# Fitting a helical minibinder to an oligoketide cyclase/lipid transport protein

How do you cover a greasy patch of protein without stranding the charges around it? Aromatic and aliphatic side chains gain from burial, while charged neighbours need water or a partner. That is the problem posed by our target, an oligoketide cyclase/lipid transport protein from Alphaproteobacteria, possibly a single domain of it. Every structure and outcome here is a computer prediction, untested by experiment.

The target: MTTHAEQRLIHHTPEQLFDLVADVRRYPEFLPWCLAARIRERSSTTLVADLIIGFQMFKEQFTSHVSMDRENLVIEVEYAEGPFKYLKNRWKFIEHPDGCMIDFYVDFEFRSRLLQTVIESLFTEAVKRMVWAFEARADQLYSLQLKQG

Our starting binder, and first lead: QHPNFSEDFKELFSYLADKLEPVLEKLEEKREEGDDDDDEDDEDDEELEEVIRILRMIIFLLRNANEENGEEAFFQIFFKLFRAVRRLSRRR

Co-folded model of the target and the binder:
């Protein structure tokens, strides 16, 4: 069992960031390792999506089970299949005077103990980069940032 | 300070290689300790050799990646680990 927690202040509202993270079908637009996202099922509080994660000729499909609680601003995600015994994460969007404190938590275990330590280092770095990509996307969507070429 | 994917990969890869080398060294030490037991032809010895081989390749990729292919190298490394874990899991 390996856990990683990260808190990050982002200068956008909790509701804006909640909606960004919940919009799974748009992940391929800004997460370069996400090649495709397809919604299988959706309700007001849950969705099931297939994500194609990959690079060049390497592709893996993960099924994502998402629980969305907009009243409490919490998103919980569980992933099935692949090299993990389990992979779960939770996004919590906390009101802050300067925007939103994102409280991200991930809990995972690989099927191989020998590779666990190596993968933990890489996975932790991938998580940090994922959060940066969401922040950059939020800046693009919710700020008056103009790109003049 | 804005992240720059291309420039940041040089620093990231050096950092990761430095963090992985002690792991490889510990595994290589375990291999030497295990070699004294020649009566057990154990699948764990094959797994250990495979993990060591994969880690050497990953460290080589991290040290030899350049700024134009840094993100590419990161994902190549990640998916090589992914495949290694799948292979080891199928031993059952």
């Amino acid at each position: 069992m390996t856990t990683h927690a990260e808190q990050r202040l982002i200068h956008h509202t909790p509701e804006q960031l909640f909606d960004l993270v919940a919009d799974v079908r748009r992940y391929p637009e800004f997460l370069p390792w996400c090649l495709a996202a397809r919604i299988r099922e959706r309700s007001s509080t849950t969705l099931v999506a297939d994500l194609i994660i990959g690079f060049q000729m390497f592709k893996e499909q993960f099924t994502s089970h998402v629980s969305m609680d907009r009243e409490n601003l919490v998103i919980e995600v569980e992933y099935a299949e692949g090299p993990f015994k389990y992979l779960k994460n939770r996004w919590k969007f906390i009101e802050h005077p300067d925007g939103c404190m994102i409280d991200f938590y991930v809990d995972f275990e690989f099927r191989s103990r020998l590779l666990q330590t190596v993968i933990e280092s890489l996975f932790t770095e991938a998580v940090k980069r994922m959060v940066w990509a969401f922040e950059a996307r939020a800046d693009q969507l919710y700020s008056l940032q103009l790109k003049q070429g | 300070q804005h992240p720059n994917f291309s420039e940041d990969f040089k620093e990231l890869f050096s950092y990761l290689a430095d963090k992985l080398e002690p792991v490889l060294e510990k595994l290589e030490e375990k291999r030497e300790e295990g070699d004294d037991d020649d009566d057990e032809d154990d699948e764990d010895d094959e797994e250990l050799e495979e993990v060591i081989r994969i880690l050497r390749m990953i460290i080589f990729l991290l040290r030899n990646a350049n700024e134009e292919n840094g993100e590419e190298a990161f994902f190549q490394i990640f998916f090589k680990l992914f495949r290694a874990v799948r292979r080891l899991s199928r031993r059952r």

The binder's third helix makes most of the contacts, with its first helix alongside. Each round edits the current lead, and edited residues always belong to the binder.

## The contact helices and their margins

We begin with L16F, F78Y and R83Y, whose original side chains rest on the target's Leu122, Phe123 and Phe58, respectively. The predicted effect is negative, and we keep the lead. The model cannot place this binder reliably. Crowding or a buried hydroxyl could be responsible, but we cannot separate the edits.

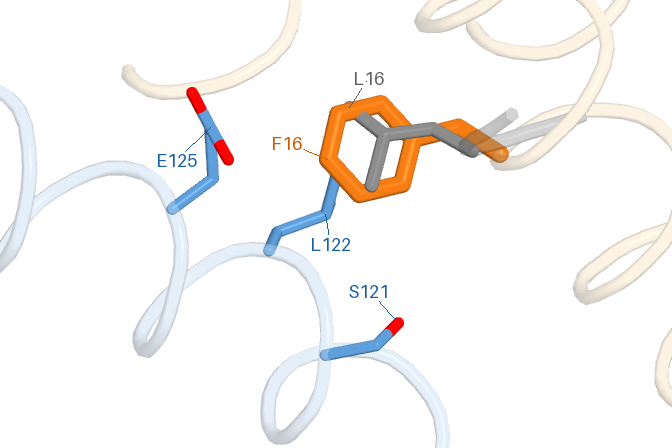
L16F near target Ser121, Leu122 and Glu125, with the old side chain gray, the new one orange and target residues blue. In every panel, a dashed line is a polar contact in that particular model; a bond that most other predictions lack is treated as absent in the text.

Next come V51Y, E71T and E72H. Val51 and Glu71 graze target Leu115 and Pro32, respectively, while Glu72 lies against target Phe55 and hydrogen-bonds to Gln56. This combination is expected to hurt and is dropped. No dependable pose emerges, leaving the cause open.

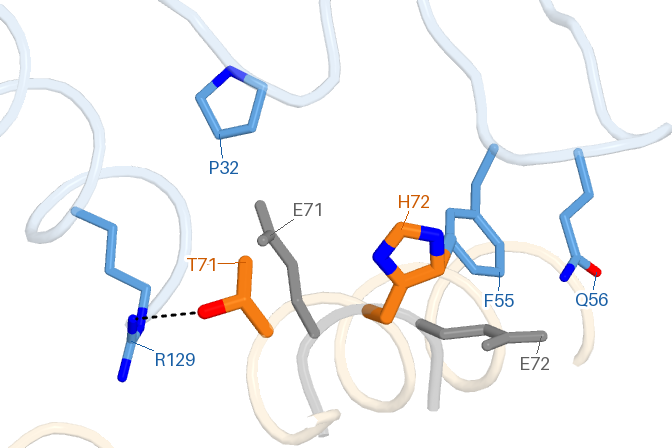
E72H and E71T beside target Pro32, Phe55, Gln56 and Arg129.

Round three combines F9Y, V51M and E72Y. Phe9 leans on target Arg129, and the other two start as just described. Predicted binding is essentially unchanged, so the lead stays. Tyr9 adds a hydrogen bond to Arg129, Met51 settles against Leu115, and Tyr72 keeps the bond to Gln56. Extra contacts need not mean a better design.

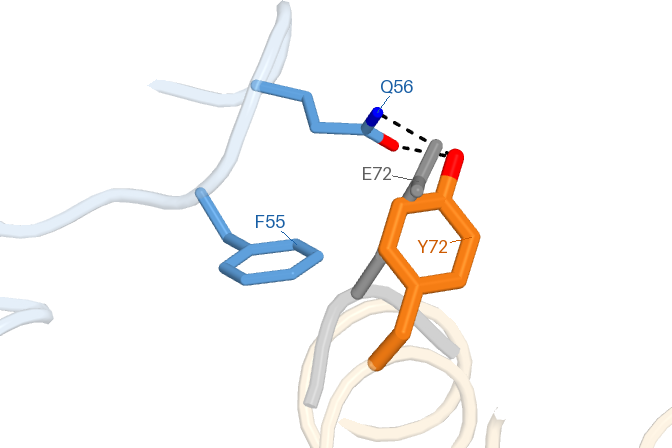
E72Y with target Phe55 and Gln56.

Q1N shortens the binder's first residue, which has no lasting target contact. The predicted effect is neutral, and we leave it aside. Asn1 is equally detached, which probably explains the indifference.

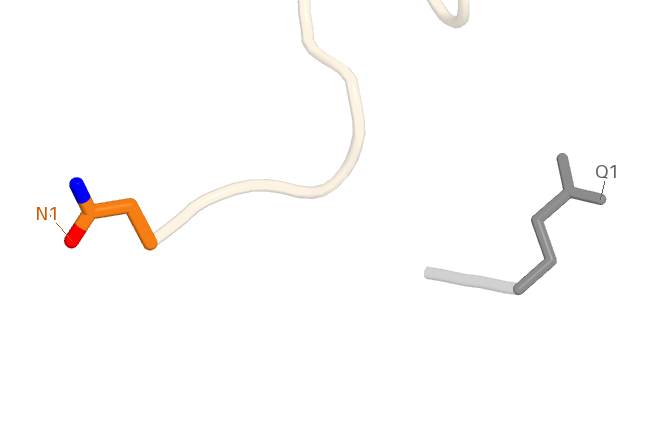
Q1N, with the old binder laid onto the new pose and no target residue near enough to draw.

L88S replaces a leucine that rests on target Leu115. The binder is less likely to bind, by the model, and we retain Leu88. With serine, there is no trustworthy pose. This single edit suggests that the helix needs nonpolar cover here, though serine may also weaken the helix itself.

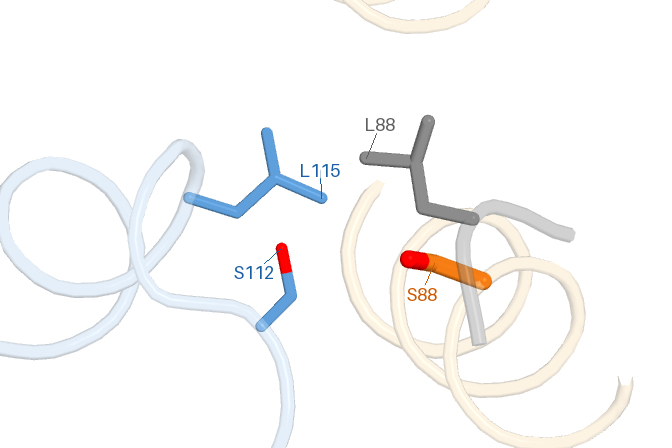
L88S near target Ser112 and Leu115.

## The aromatic patch and the charged rim

Now take F9Q, V51E and F79L. Phe9 meets target Arg129, Val51 brushes Leu115, and Phe79 spreads across the target's Ile53, Gly54, Phe55, Phe58 and Glu60. The changes are predicted to diminish binding and are discarded. The binder's placement becomes uncertain, perhaps because two rings are lost, perhaps because a charge arrives near a leucine.

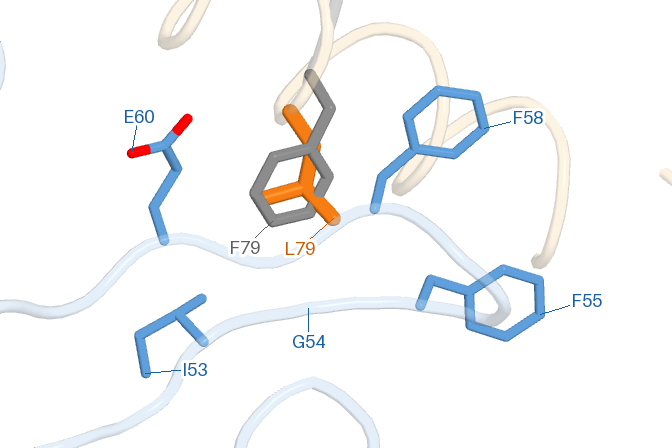
F79L against target Ile53, Gly54, Phe55, Phe58 and Glu60.

F75W enlarges a ring that sits against target Trp33 and Phe55. The modelled interface improves, and this becomes the current lead. Trp75 keeps both partners and reaches target Ala126 and Arg129, while binder Glu71 gains a salt bridge to Arg129. The broader indole plausibly fills space between the target's aromatic patch and its helix.

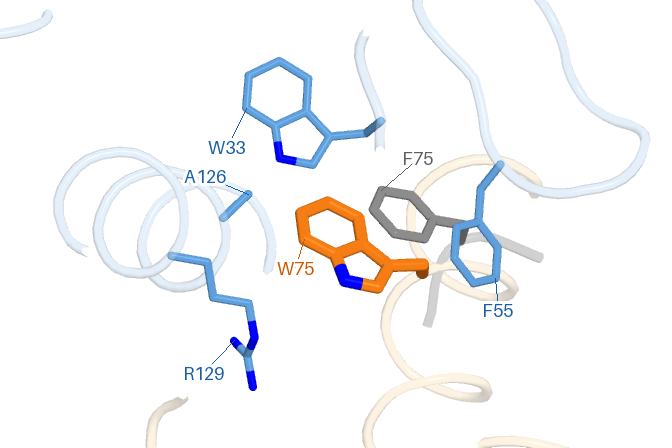
F75W among target Trp33, Phe55, Ala126 and Arg129.

Round eight brings K19M, L20E and F79L. Lys19 skims target Val118, Leu20 presses on it, and Phe79 covers its patch, now including target Trp33. The predicted effect is strongly negative, so none is kept. The model finds no convincing arrangement. A carboxylate facing valine and a smaller side chain at 79 are both suspects.

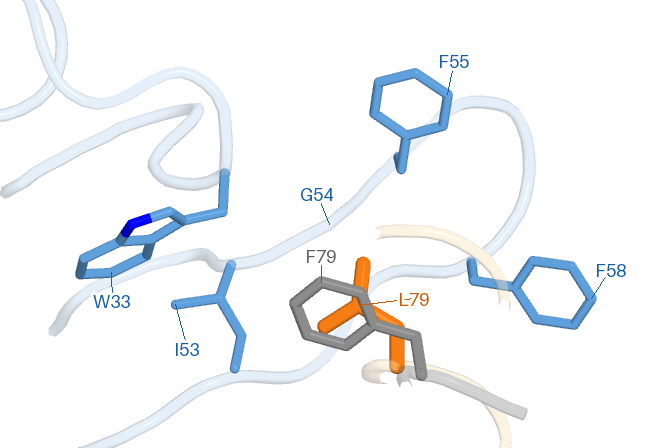
F79L with target Trp33, Ile53, Gly54, Phe55 and Phe58.

E71Q removes the charge from the glutamate paired with target Arg129. This is expected to hurt, and Glu71 stays. Gln71 merely brushes target Phe55, and binder Phe74 also loses touch with Arg129. In this setting, the salt bridge seems to help hold the rim together.

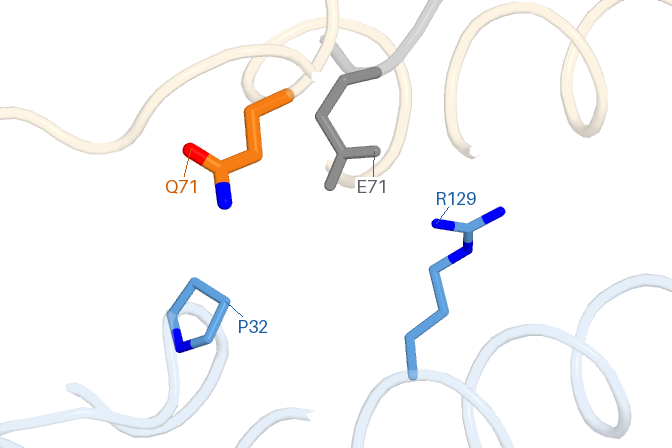
E71Q near target Pro32 and Arg129.

Then E71Q is combined with F5H and F9L. All three original residues contact target Arg129, and Phe9 also touches Glu125. The design is about as likely to bind as the lead, by the model, and is not adopted. His5 lies against target Trp132, Leu9 stays on Arg129, and Gln71 hardly reaches it. The salt bridge's value apparently depends on its surroundings, though the contacts do not establish what compensates.

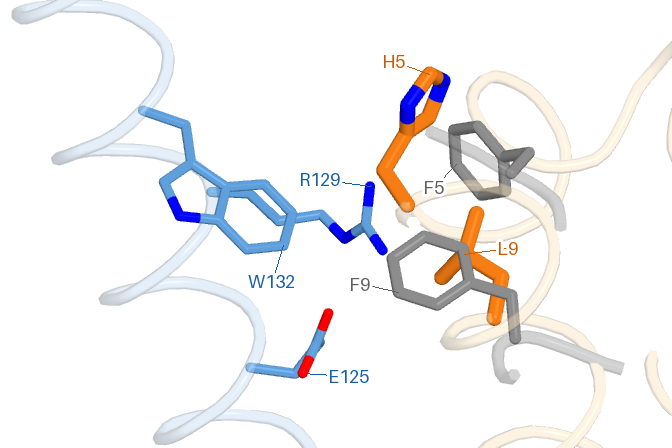
F9L and F5H near target Glu125, Arg129 and Trp132, with the old binder laid onto the new pose.

## The nonpolar face and the binder's N-terminal loop

Consider L55F, F74L and F82K. Binder Leu55 grazes target Leu115, Phe74 lies along the target's Leu122, Glu125, Ala126 and Arg129, and Phe82 nestles against its Pro83, Phe84 and Phe110. The set is predicted to diminish binding sharply, and we drop it. No reliable pose remains. Burying lysine among those rings would be costly, although either companion edit could contribute.

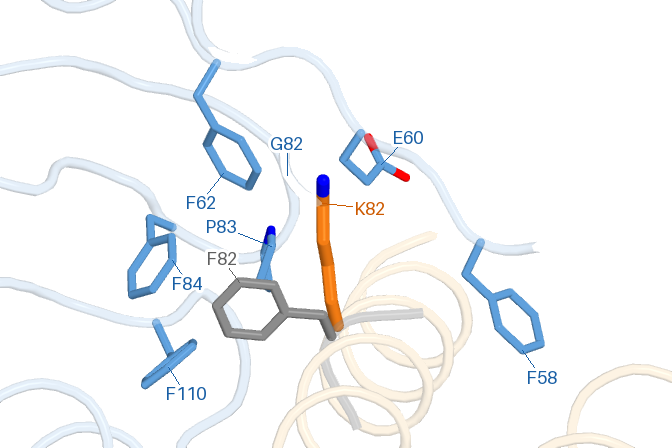
F82K amid target residues including Glu60, Pro83, Phe84 and Phe110.

F5E swaps a loop phenylalanine touching target Arg129 for an acid. The modelled interface holds level, and the lead stands. Glu5 only brushes the arginine and forms no salt bridge, suggesting that this position is peripheral.

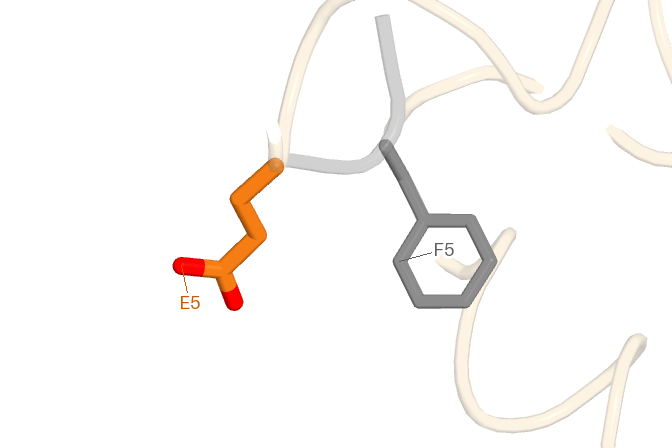
F5E, with the old binder laid onto the new pose and no target residue within drawing range.

Round thirteen tries Q1D, F78Y and F79N. Gln1 skims target Trp132, Phe78 meets the target's Leu122, Phe123 and Ala126, and Phe79 occupies its usual patch. The modelled interface deteriorates badly, and the edits are abandoned. The model cannot settle on a placement, plausibly because polar groups enter two greasy contacts together.

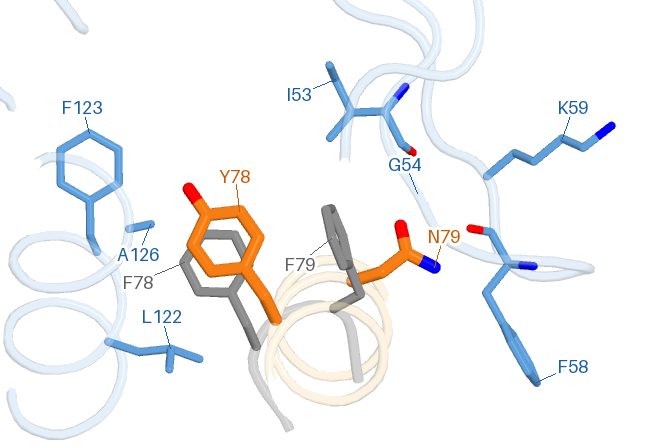
F79N and F78Y near target residues including Ile53, Phe58, Leu122 and Phe123.

Next are N4P, L16V and V85I. Asn4 has no stable target partner, Leu16 touches target Val118 and Leu122, and Val85 meets the target's Pro83, Ser112, Leu115 and Ile119. Together they are predicted to boost binding, and all enter the lead. Pro4 remains free of the target, Val16 keeps Leu122, and Ile85 adds target Phe110 and Arg111. Isoleucine's extra carbon may fill a gap, but the credit is shared.

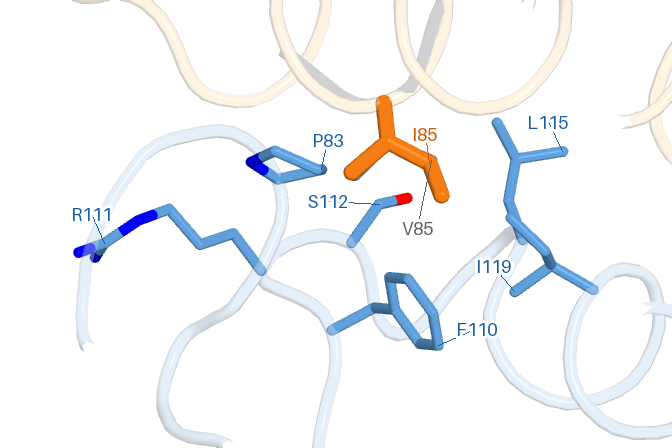
V85I among target Pro83, Phe110, Arg111, Ser112, Leu115 and Ile119.

E71A, F79L and L81V each trim a side chain. Glu71 pairs with target Arg129, Phe79 spans the aromatic patch, and Leu81 rests on target Val118 and Ile119. This design is much less likely to bind, by the model, so we keep the lead. Ala71 loses contact, Leu79 gives up target Trp33 and Phe58, and Val81 trades Val118 for Leu122. Thinner packing and the missing salt bridge probably add up.

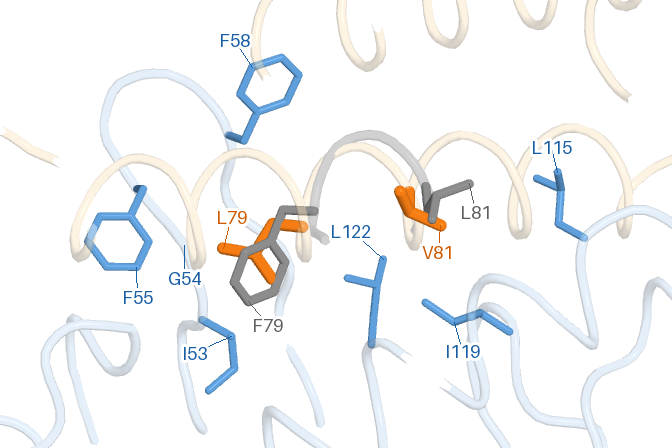
F79L and L81V near target residues including Phe55, Phe58, Ile119 and Leu122.

Round sixteen combines Q1N, K10Q and F78L. Neither Gln1 nor Lys10 holds a target contact, while Phe78 lies against target Leu122, Phe123 and Ala126. The predicted effect is positive, and all three are carried forward. Asn1 and Gln10 stay clear of the target, and Leu78 sits on Ile119 and Leu122. Binder Phe13 now reaches Leu122, and binder Phe82 reaches Phe123. A smaller residue at 78 may let its neighbours close in, though that edit is not isolated.

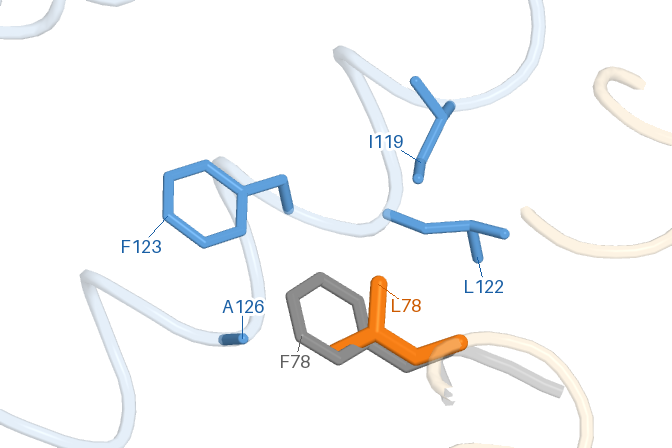
F78L beside target Ile119, Leu122, Phe123 and Ala126.

## The interface as a whole

That lead is our best design, with a confidently modelled interface, and is far more likely to bind than the starting design, by the model. It carries Q1N, N4P, K10Q, L16V, F75W, F78L and V85I.

Its sequence: NHPPFSEDFQELFSYVADKLEPVLEKLEEKREEGDDDDDEDDEDDEELEEVIRILRMIIFLLRNANEENGEEAFWQILFKLFRAIRRLSRRR

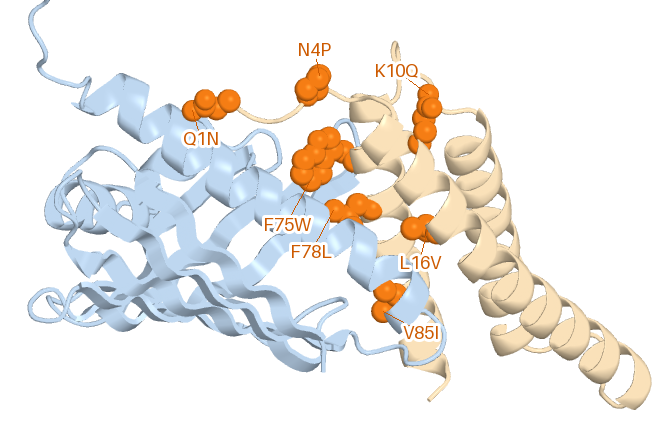
The final complex, with the target pale blue, the binder pale orange and side chains that differ from the start as orange spheres.

So what does this target want? The predictions favor broad aromatic cover from the binder's third helix: tryptophan at 75 against target Trp33 and Phe55, phenylalanine at 79 over the patch from Ile53 to Phe58, and phenylalanine at 82 against Phe84 and Phe110. Only the tryptophan was tested alone, but every combination replacing Phe79 or Phe82 fared worse.

Along the target helix from Leu115 to Leu122, the predictions favor aliphatic side chains: binder Val16, Leu78, Leu81, Ile85 and Leu88, with Phe74 alongside. At the rim, they favor Glu71 facing target Arg129, depending on its neighbours, and the best design also pairs binder Arg86 with target Glu60. Binder positions 1 and 5 appear tolerant.

They argue against serine at 88 and, less directly, against extra bulk at 16 or 78, a smaller residue at 79, and polar or charged groups in the greasy centre.